# Editing a minibinder against an Amycolatopsis antibiotic biosynthesis monooxygenase

Target sequence: MSDTDVAEGPLPVGIATSTGPVALVGQARILPGKEAEFERLVRSILPKIRQEDGNVHYTVNRSHEDASTYLIYEEWENGASVVKHVQQPFMAEYFGQVPGLVAPGADAPGWSSPL

Starting binder, 73 residues: MVEFRYYLPRGRRIRVRRPARSAEEAYELFVKYFTIFLELAERGRPGETFEFEMILEEEGKPAKRLPFFRILP

Predicted starting complex, target first:
Amino acid sequence: MSDTDVAEGPLPVGIATSTGPVALVGQARILPGKEAEFERLVRSILPKIRQEDGNVHYTVNRSHEDASTYLIYEEWENGASVVKHVQQPFMAEYFGQVPGLVAPGADAPGWSSPL
Amino acid sequence: MVEFRYYLPRGRRIRVRRPARSAEEAYELFVKYFTIFLELAERGRPGETFEFEMILEEEGKPAKRLPFFRILP
Repeated sequence: MSDTDVAEGPLPVGIATSTGPVALVGQARILPGKEAEFERLVRSILPKIRQEDGNVHYTVNRSHEDASTYLIYEEWENGASVVKHVQQPFMAEYFGQVPGLVAPGADAPGWSSPL
Repeated sequence: MVEFRYYLPRGRRIRVRRPARSAEEAYELFVKYFTIFLELAERGRPGETFEFEMILEEEGKPAKRLPFFRILP
């Protein structure tokens, strides 16, 4: 029996629209012992990201409080630039490598565990 | 199997689960659902928060939570 947190049915299907500036904050939890490998992977793509049309800012910082957690900050001129970014061949390669580096997913509160 | 979670304003949450037979297929699904996430966030009101995450589930392996994203207002 499903809860009411997710309804079966399509999300609104849309085409990415050209929008005003987009700022994103991301967080990645890396397997203990894989931090250097993740950092090397990130360093290999940062110059390419920063040269993409529409990229305003892109930084990756390691958390001072949790050495396995990384914070990602991105600014893009518009949503179309972000969509093009995630489709770059080097991002496809990155995406193929990241699952081996991230910590096992604990479900976010409210999705899988009764309180 | 891949799962996408949308955390929308006013406590709304949407979960989409899709089969993925390869890393390439999972990536194509990510591009699709991340694009939808950007569109939803664009239609938000000032001060509203939108979050998105992708979870990979592979047979015989613990689920992996890929980096989540929050759109800043």

The site on the monooxygenase combines a strand (Ala23 to Gln27), a hydrophobic helical surface (Val82, Val86, Phe95) and a loop running from Val102 to Trp111. The starting binder pairs its fourth strand with the target strand, lays its helix on the hydrophobic surface, and meets target Trp111 with its first two strands.

All structures and outcomes here come from computation, and none has been measured in an assay.

## Step 1

Binder Pro67, in the fourth strand, rests against target Ala28. What does Pro67Met do?

Result: Predicted affinity is much higher, and the edit is carried forward. Met67 reaches target Phe95, and binder Tyr27 gains packing against target Val86 and Met91, though a few other contacts go. Methionine probably fills hydrophobic space beyond proline's reach, and may also suit a strand better.

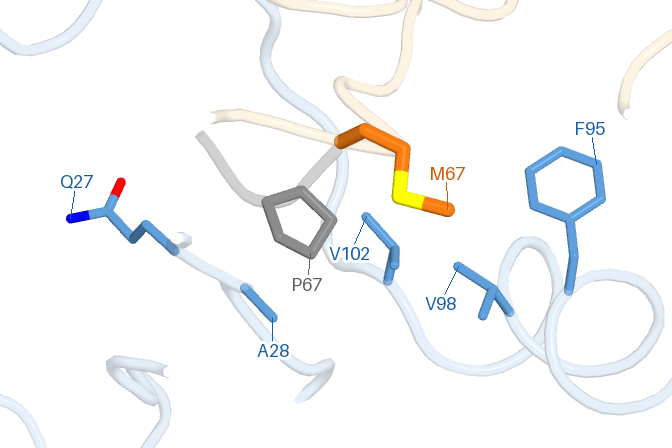
Pro67Met, with the old side chain gray, the new one orange, and target residues including Ala28 and Phe95 blue. Only one of the repeated predictions is pictured each time, with dashes for its possible hydrogen bonds; only those that persist from model to model count as bonds in the text.

## Step 2

In the binder's first strand, Arg5 hydrogen-bonds to the backbone of target Ala106. How does Arg5His fare?

Result: The edit is computed to be unfavorable and is dropped. His5 has no lasting target contact, and the hydrogen bond from binder Arg65 to target Gln27 also disappears. Histidine is probably too short to reach the loop.

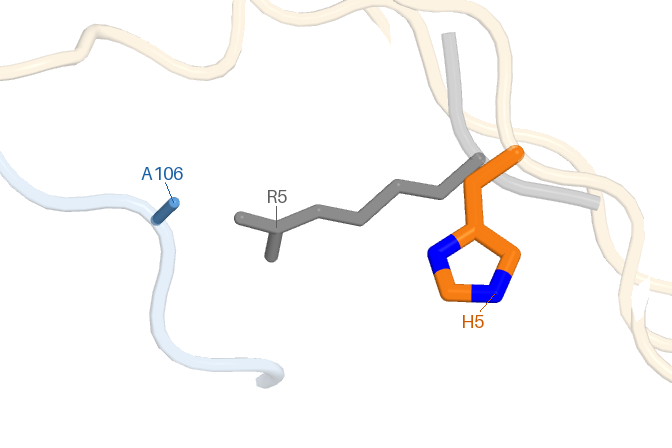
Arg5His beside target Ala106.

## Step 3

On the binder helix, Tyr27 bonds to the backbone of target Val86 and touches Val86, Met91, Ala92 and Phe95, while Glu42 engages target Thr17 to Thr19. Binder Phe68 pairs with target Gln27 and touches Pro109. What follows from Tyr27His/Glu42Asp/Phe68Tyr?

Result: Predicted affinity is about the same, so the best design so far stands. His27 and Tyr68 keep their hydrogen bonds with less packing, and Asp42 touches only target Ser18. New contacts, such as binder Phe30 with target Phe95, may offset the losses.

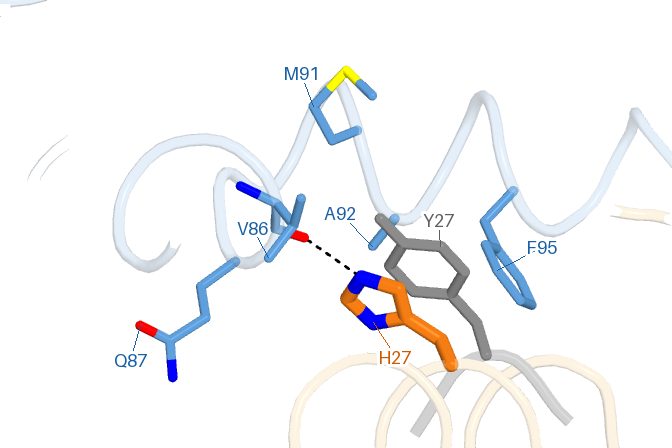
Tyr27His among target Val86, Met91, Ala92 and Phe95.

## Step 4

Binder Thr35, on the helix, touches target Val83. In the fourth strand, Arg65 hydrogen-bonds to target Gln27, Gly105 and Asp107, and Phe68 pairs with Gln27; both touch target Pro109. What about Thr35Met/Arg65Phe/Phe68Ser?

Result: The variant is predicted to bind much more weakly and is discarded. Met35 stays on target Val83, Ser68 keeps its pairing and touches target Trp111, and Phe65 lies along the target loop without hydrogen bonds. Losing those bonds is a plausible cause, but no edit is isolated.

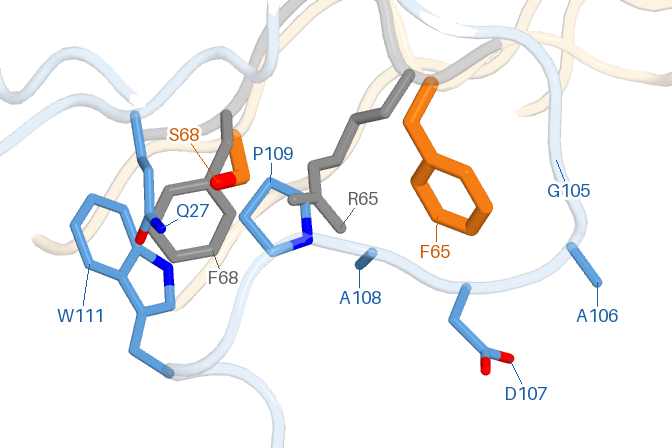
Arg65Phe/Phe68Ser with target Gln27, Gly105 to Pro109, and Trp111.

## Step 5

Glu51, in the binder's third strand, only grazes target Trp111. What is the effect of Glu51Phe?

Result: Predicted affinity is lower, and Glu51 stays. The ring finds no steady partner, and binder Arg65 loses its bond to target Gln27. The local contacts do little to explain this.

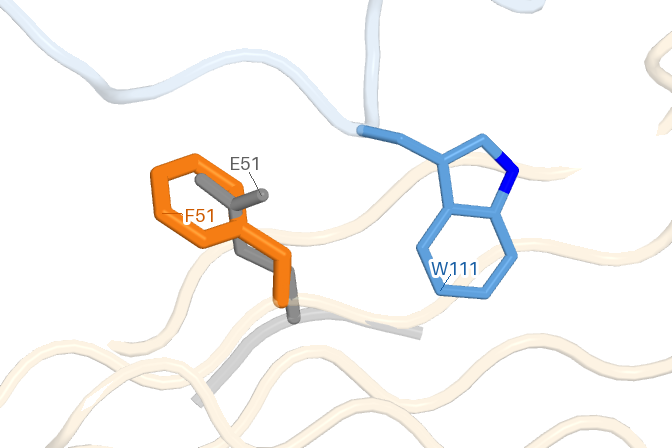
Glu51Phe with target Trp111.

## Step 6

Binder Glu42 bonds to the backbone of target Ser18 and Thr19. Fourth-strand Ala63 and Arg70 pair, backbone to backbone, with target Gly105 and Val25 respectively. How does Glu42Met/Ala63Phe/Arg70Leu compare?

Result: The set is computed to be strongly unfavorable and is left behind. All three new side chains find packing, Phe63 along the target loop, but the bonds from positions 42 and 70 vanish and the binder shifts. Disturbed strand pairing may outweigh the added contact.

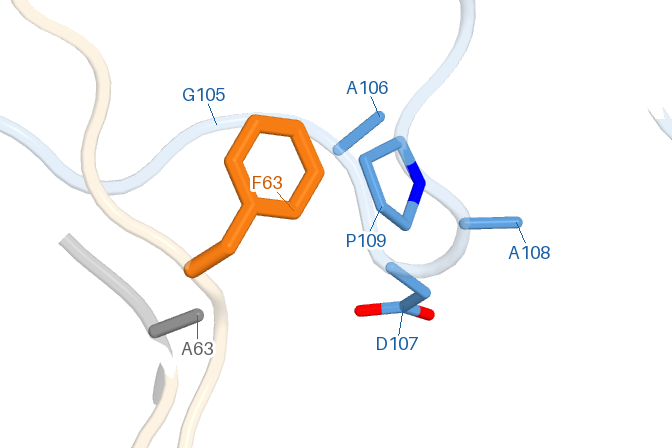
Ala63Phe with target Gly105 to Pro109.

## Step 7

Binder Glu42 engages target Thr17 to Thr19, while third-strand Glu57 has no steady contact. Leu72, in the binder's tail, pairs with target Ala23 and touches Ala23 to Val25 and Tyr73. What does Glu42Asp/Glu57Leu/Leu72Glu do?

Result: This design is predicted to bind more tightly and becomes the best design so far. Asp42 just brushes target Thr19, neither Leu57 nor Glu72 holds a contact, and binder Phe34 gains target Leu24. With more contact lost than gained, the improvement is unexplained and belongs to the set as a whole.

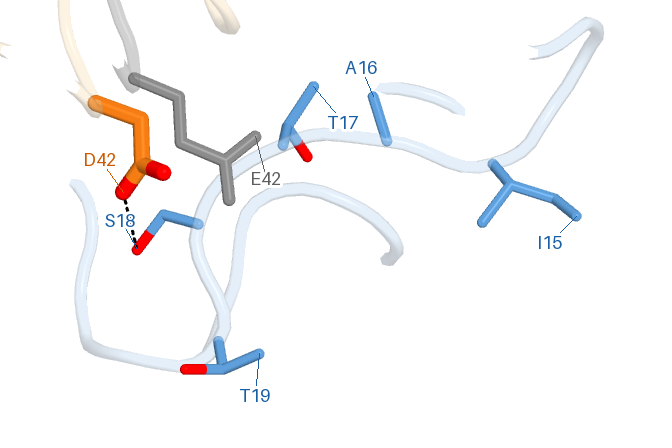
Glu42Asp with target Ile15 to Thr19.

## Step 8

On the binder helix, Phe34 sits against target Leu24, Val82 and Val86, and Arg43 has no steady partner. Binder Arg65 bonds to target Gln27 and Gly105. What happens with Phe34Tyr/Arg43Ala/Arg65Gln?

Result: Predicted affinity is far lower, and the edits are dropped. The binder cannot be placed reliably, so its contacts are unknown. A hydroxyl in a hydrophobic patch or a shorter side chain at 65 could be responsible.

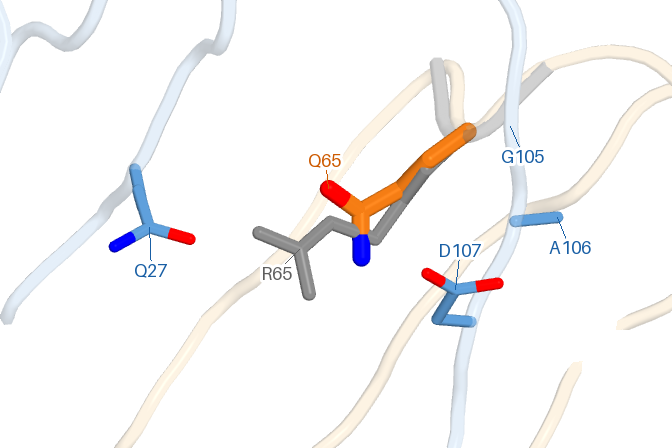
Arg65Gln, overlaid on the earlier design's pose, with target Gln27 and Gly105 to Asp107.

## Step 9

Met54, in the binder's third strand, leans on target Phe95. How does Met54Trp fare?

Result: The edit is computed to be highly unfavorable, so methionine remains. Trp54 still meets Phe95, but the binder moves and its Ala26 and Leu66 lose that target residue. The rigid indole is probably too bulky here.

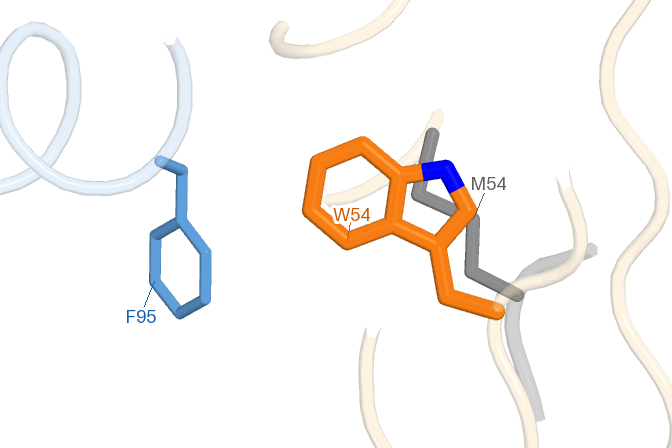
Met54Trp beside target Phe95.

## Step 10

Pro73, at the binder's C-terminus, has no steady target contact. What comes of Pro73Asn?

Result: Predicted affinity hardly changes, and the edit is not adopted. Asn73 also stays clear of the target, which likely explains the indifference.

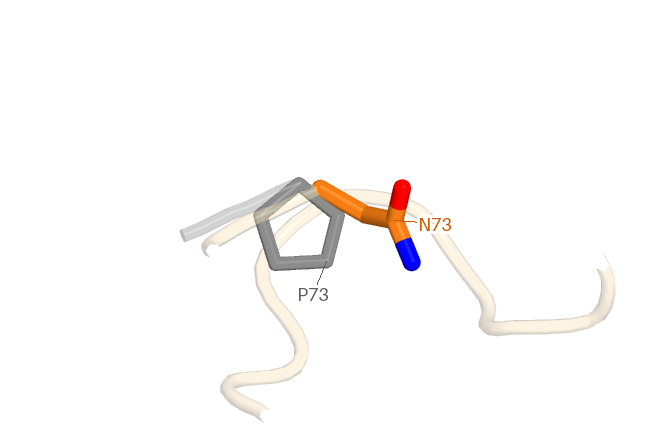
Pro73Asn, with no target residue near enough to draw.

## Step 11

Binder Tyr7, in the first strand, touches and hydrogen-bonds to target Trp111. On the helix, Ala26 meets target Phe95 and Thr35 grazes target Val83. What about Tyr7Met/Ala26Ile/Thr35Phe?

Result: The variant is predicted to bind far more weakly and is set aside. Phe35 spreads over target Val83, Val86 and Gln87, but Met7 and Ile26 hold no contact, and binder Met54 and Leu66 leave target Phe95. The losses at Trp111 and Phe95 may outweigh the new packing.

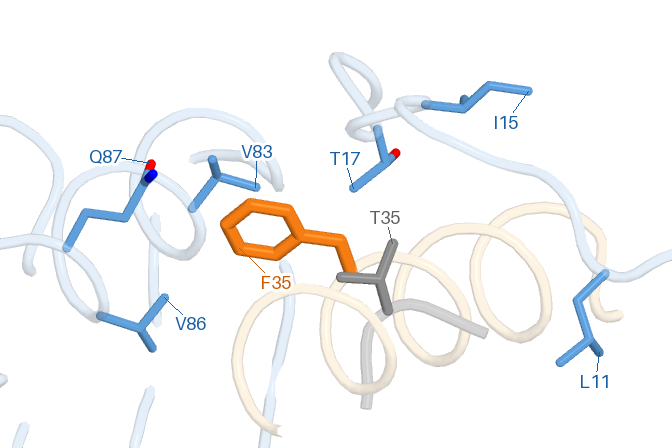
Thr35Phe with target residues including Val83, Val86 and Gln87.

## Step 12

Binder Tyr27 bonds to the backbone of target Val86 and touches Val86, Met91, Ala92 and Phe95. What does Tyr27His do alone?

Result: It is computed to be about neutral, and tyrosine stays. His27 keeps the hydrogen bond and the contacts with target Ala92 and Phe95, suggesting that a smaller ring with a hydrogen-bond donor suffices.

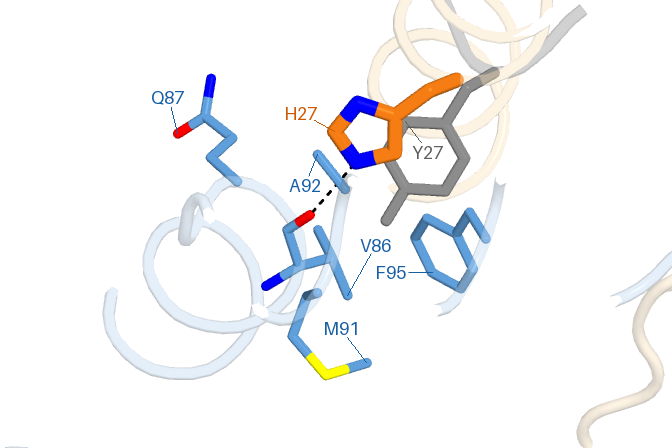
Tyr27His with target Val86, Gln87, Met91, Ala92 and Phe95.

## Step 13

On the binder helix, Phe30 touches target Val86 and Ile36 touches target Leu11. Binder Ala63 pairs with target Gly105. How does Phe30Tyr/Ile36Met/Ala63Gln compare?

Result: Predicted affinity is lower, so none is kept. Met36 and Gln63 preserve the old contacts, while Tyr30 switches to target Phe95 and binder Tyr27 loses some packing. The hydroxyl may be unwelcome, but similar rearrangements are tolerated in step 12, so the cause is unclear.

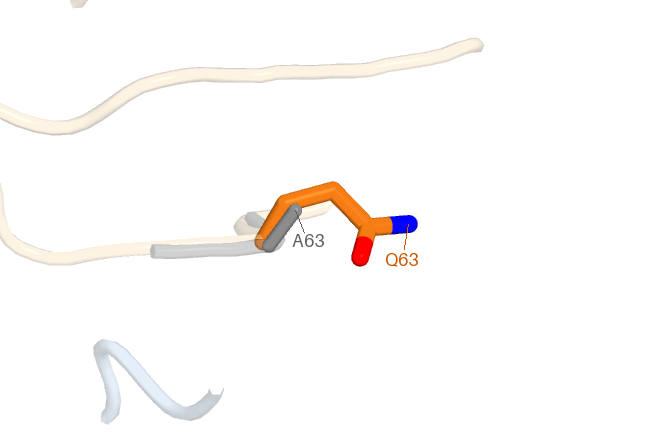
Ala63Gln, with no target residue near enough to draw.

## Step 14

Leu66, in the binder's fourth strand, nestles against target Phe95 and Pro99. What is the effect of Leu66Arg?

Result: The edit is computed to be strongly unfavorable and is rejected. No dependable binding arrangement emerges, probably because this hydrophobic surface cannot accommodate a long, charged side chain.

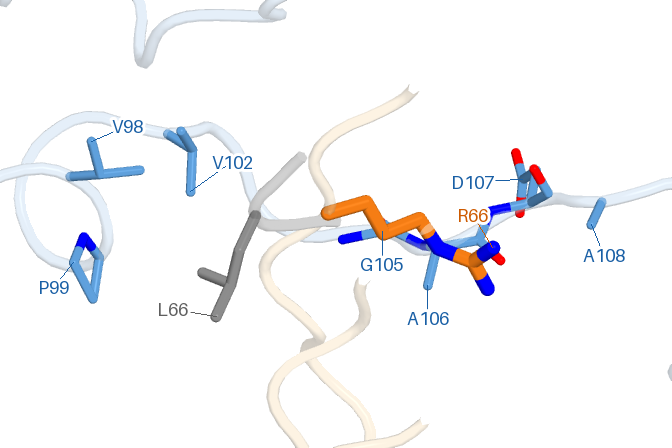
Leu66Arg, overlaid on the earlier design's pose, with target residues including Val98, Pro99 and Val102.

## Step 15

Binder Arg5 bonds to target Ala106 and touches Trp111, while binder Thr35 and Asp42 skim target Val83 and Thr19 respectively. What follows from Arg5Met/Thr35Tyr/Asp42Gln?

Result: Predicted affinity is much lower, and the set is dropped. The binder's placement is too uncertain to read contacts. Methionine cannot supply arginine's hydrogen bond, echoing step 2, though bulk at 35 may also contribute.

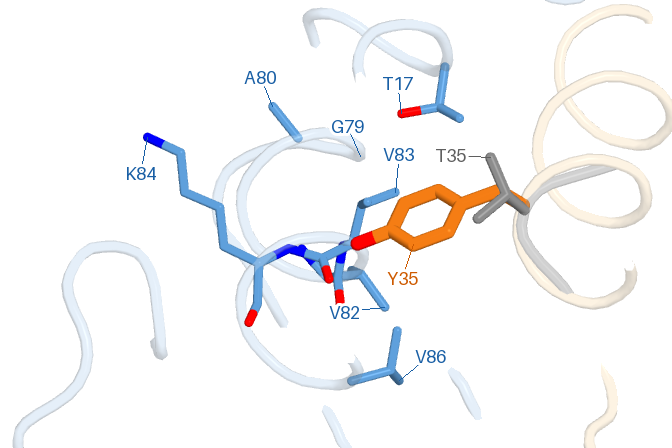
Thr35Tyr, overlaid on the earlier design's pose, with target residues including Val82, Val83 and Val86.

## Step 16

Binder Arg13, in the second strand, touches target Trp111. In the fourth, Lys64 bonds to the backbone of target Pro99 and touches Val102, and Arg65 bonds to target Gln27 and Gly105. What does Arg13Ala/Lys64Tyr/Arg65Tyr do?

Result: The design is predicted to bind much more weakly and is not kept. Ala13 loses contact, and both tyrosines rest on the target loop without the former hydrogen bonds. Aromatic packing seems a poor substitute, although the edits cannot be separated.

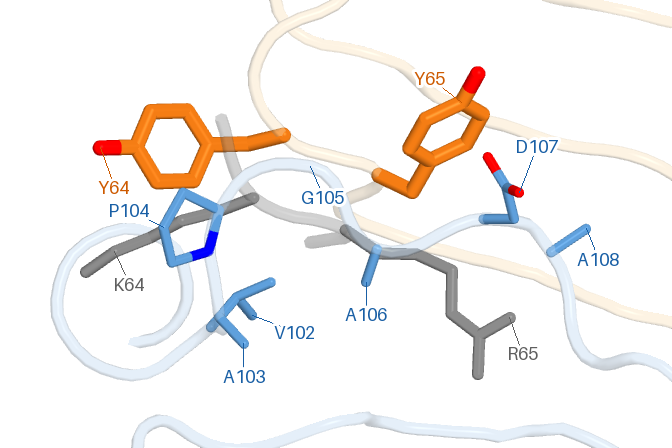
Lys64Tyr/Arg65Tyr with target Val102 to Ala108.

## Step 17

Binder Arg12, in the second strand, has no steady contact. Binder Tyr27 bonds to target Val86 and packs around it, and binder Lys64 engages target Pro99 and Val102. How does Arg12His/Tyr27Asn/Lys64Arg fare?

Result: The combination is computed to be highly unfavorable and is discarded. His12 remains unengaged and Arg64 keeps lysine's contacts, adding target Pro104. Asn27 loses the hydrogen bond and only skims the surface, making it the likeliest cause, though binder Arg65 also loses its pairing with target Gly105.

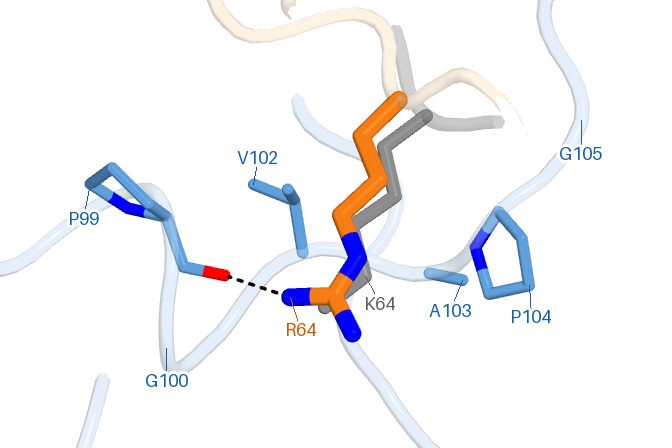
Lys64Arg with target residues including Pro99, Val102 and Pro104.

## What does this target want from a binder?

The best design overall carries Glu42Asp/Glu57Leu/Pro67Met/Leu72Glu, from steps 1 and 7, and its predicted affinity is much higher than the starting binder's.

Final sequence: MVEFRYYLPRGRRIRVRRPARSAEEAYELFVKYFTIFLELADRGRPGETFEFEMILLEEGKPAKRLMFFRIEP

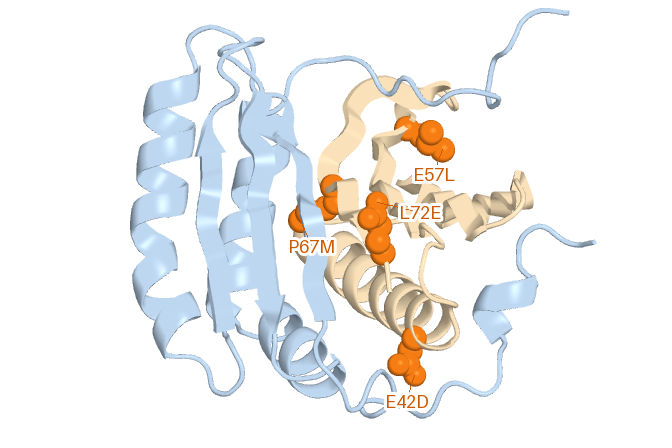
The final complex, with the target pale blue, the binder pale orange, and side chains that differ from the start as orange spheres.

The predictions favor a fourth strand whose backbone pairs with target Val25, Gln27 and Gly105, together with flexible hydrophobic side chains around target Phe95: binder Met54, Leu66 and Met67. Methionine at 67 is the clearest single gain, whereas tryptophan at 54 and arginine at 66 are strongly disfavored.

On the binder helix, they favor a hydrogen-bonding ring at 27, either tyrosine or histidine, and retain Phe30 and Phe34 against the target's valines. Along the target loop, they favor long, basic hydrogen-bond donors at binder positions 5, 64 and 65, the last also reaching target Gln27, with binder Tyr7 on target Trp111. Of these, only positions 5 and 27 are tested alone.

The predictions argue against trading these hydrogen bonds for aromatic bulk or disturbing the strand pairing at binder position 70. Larger residues at binder position 35 also merit caution, though they appear only alongside other edits.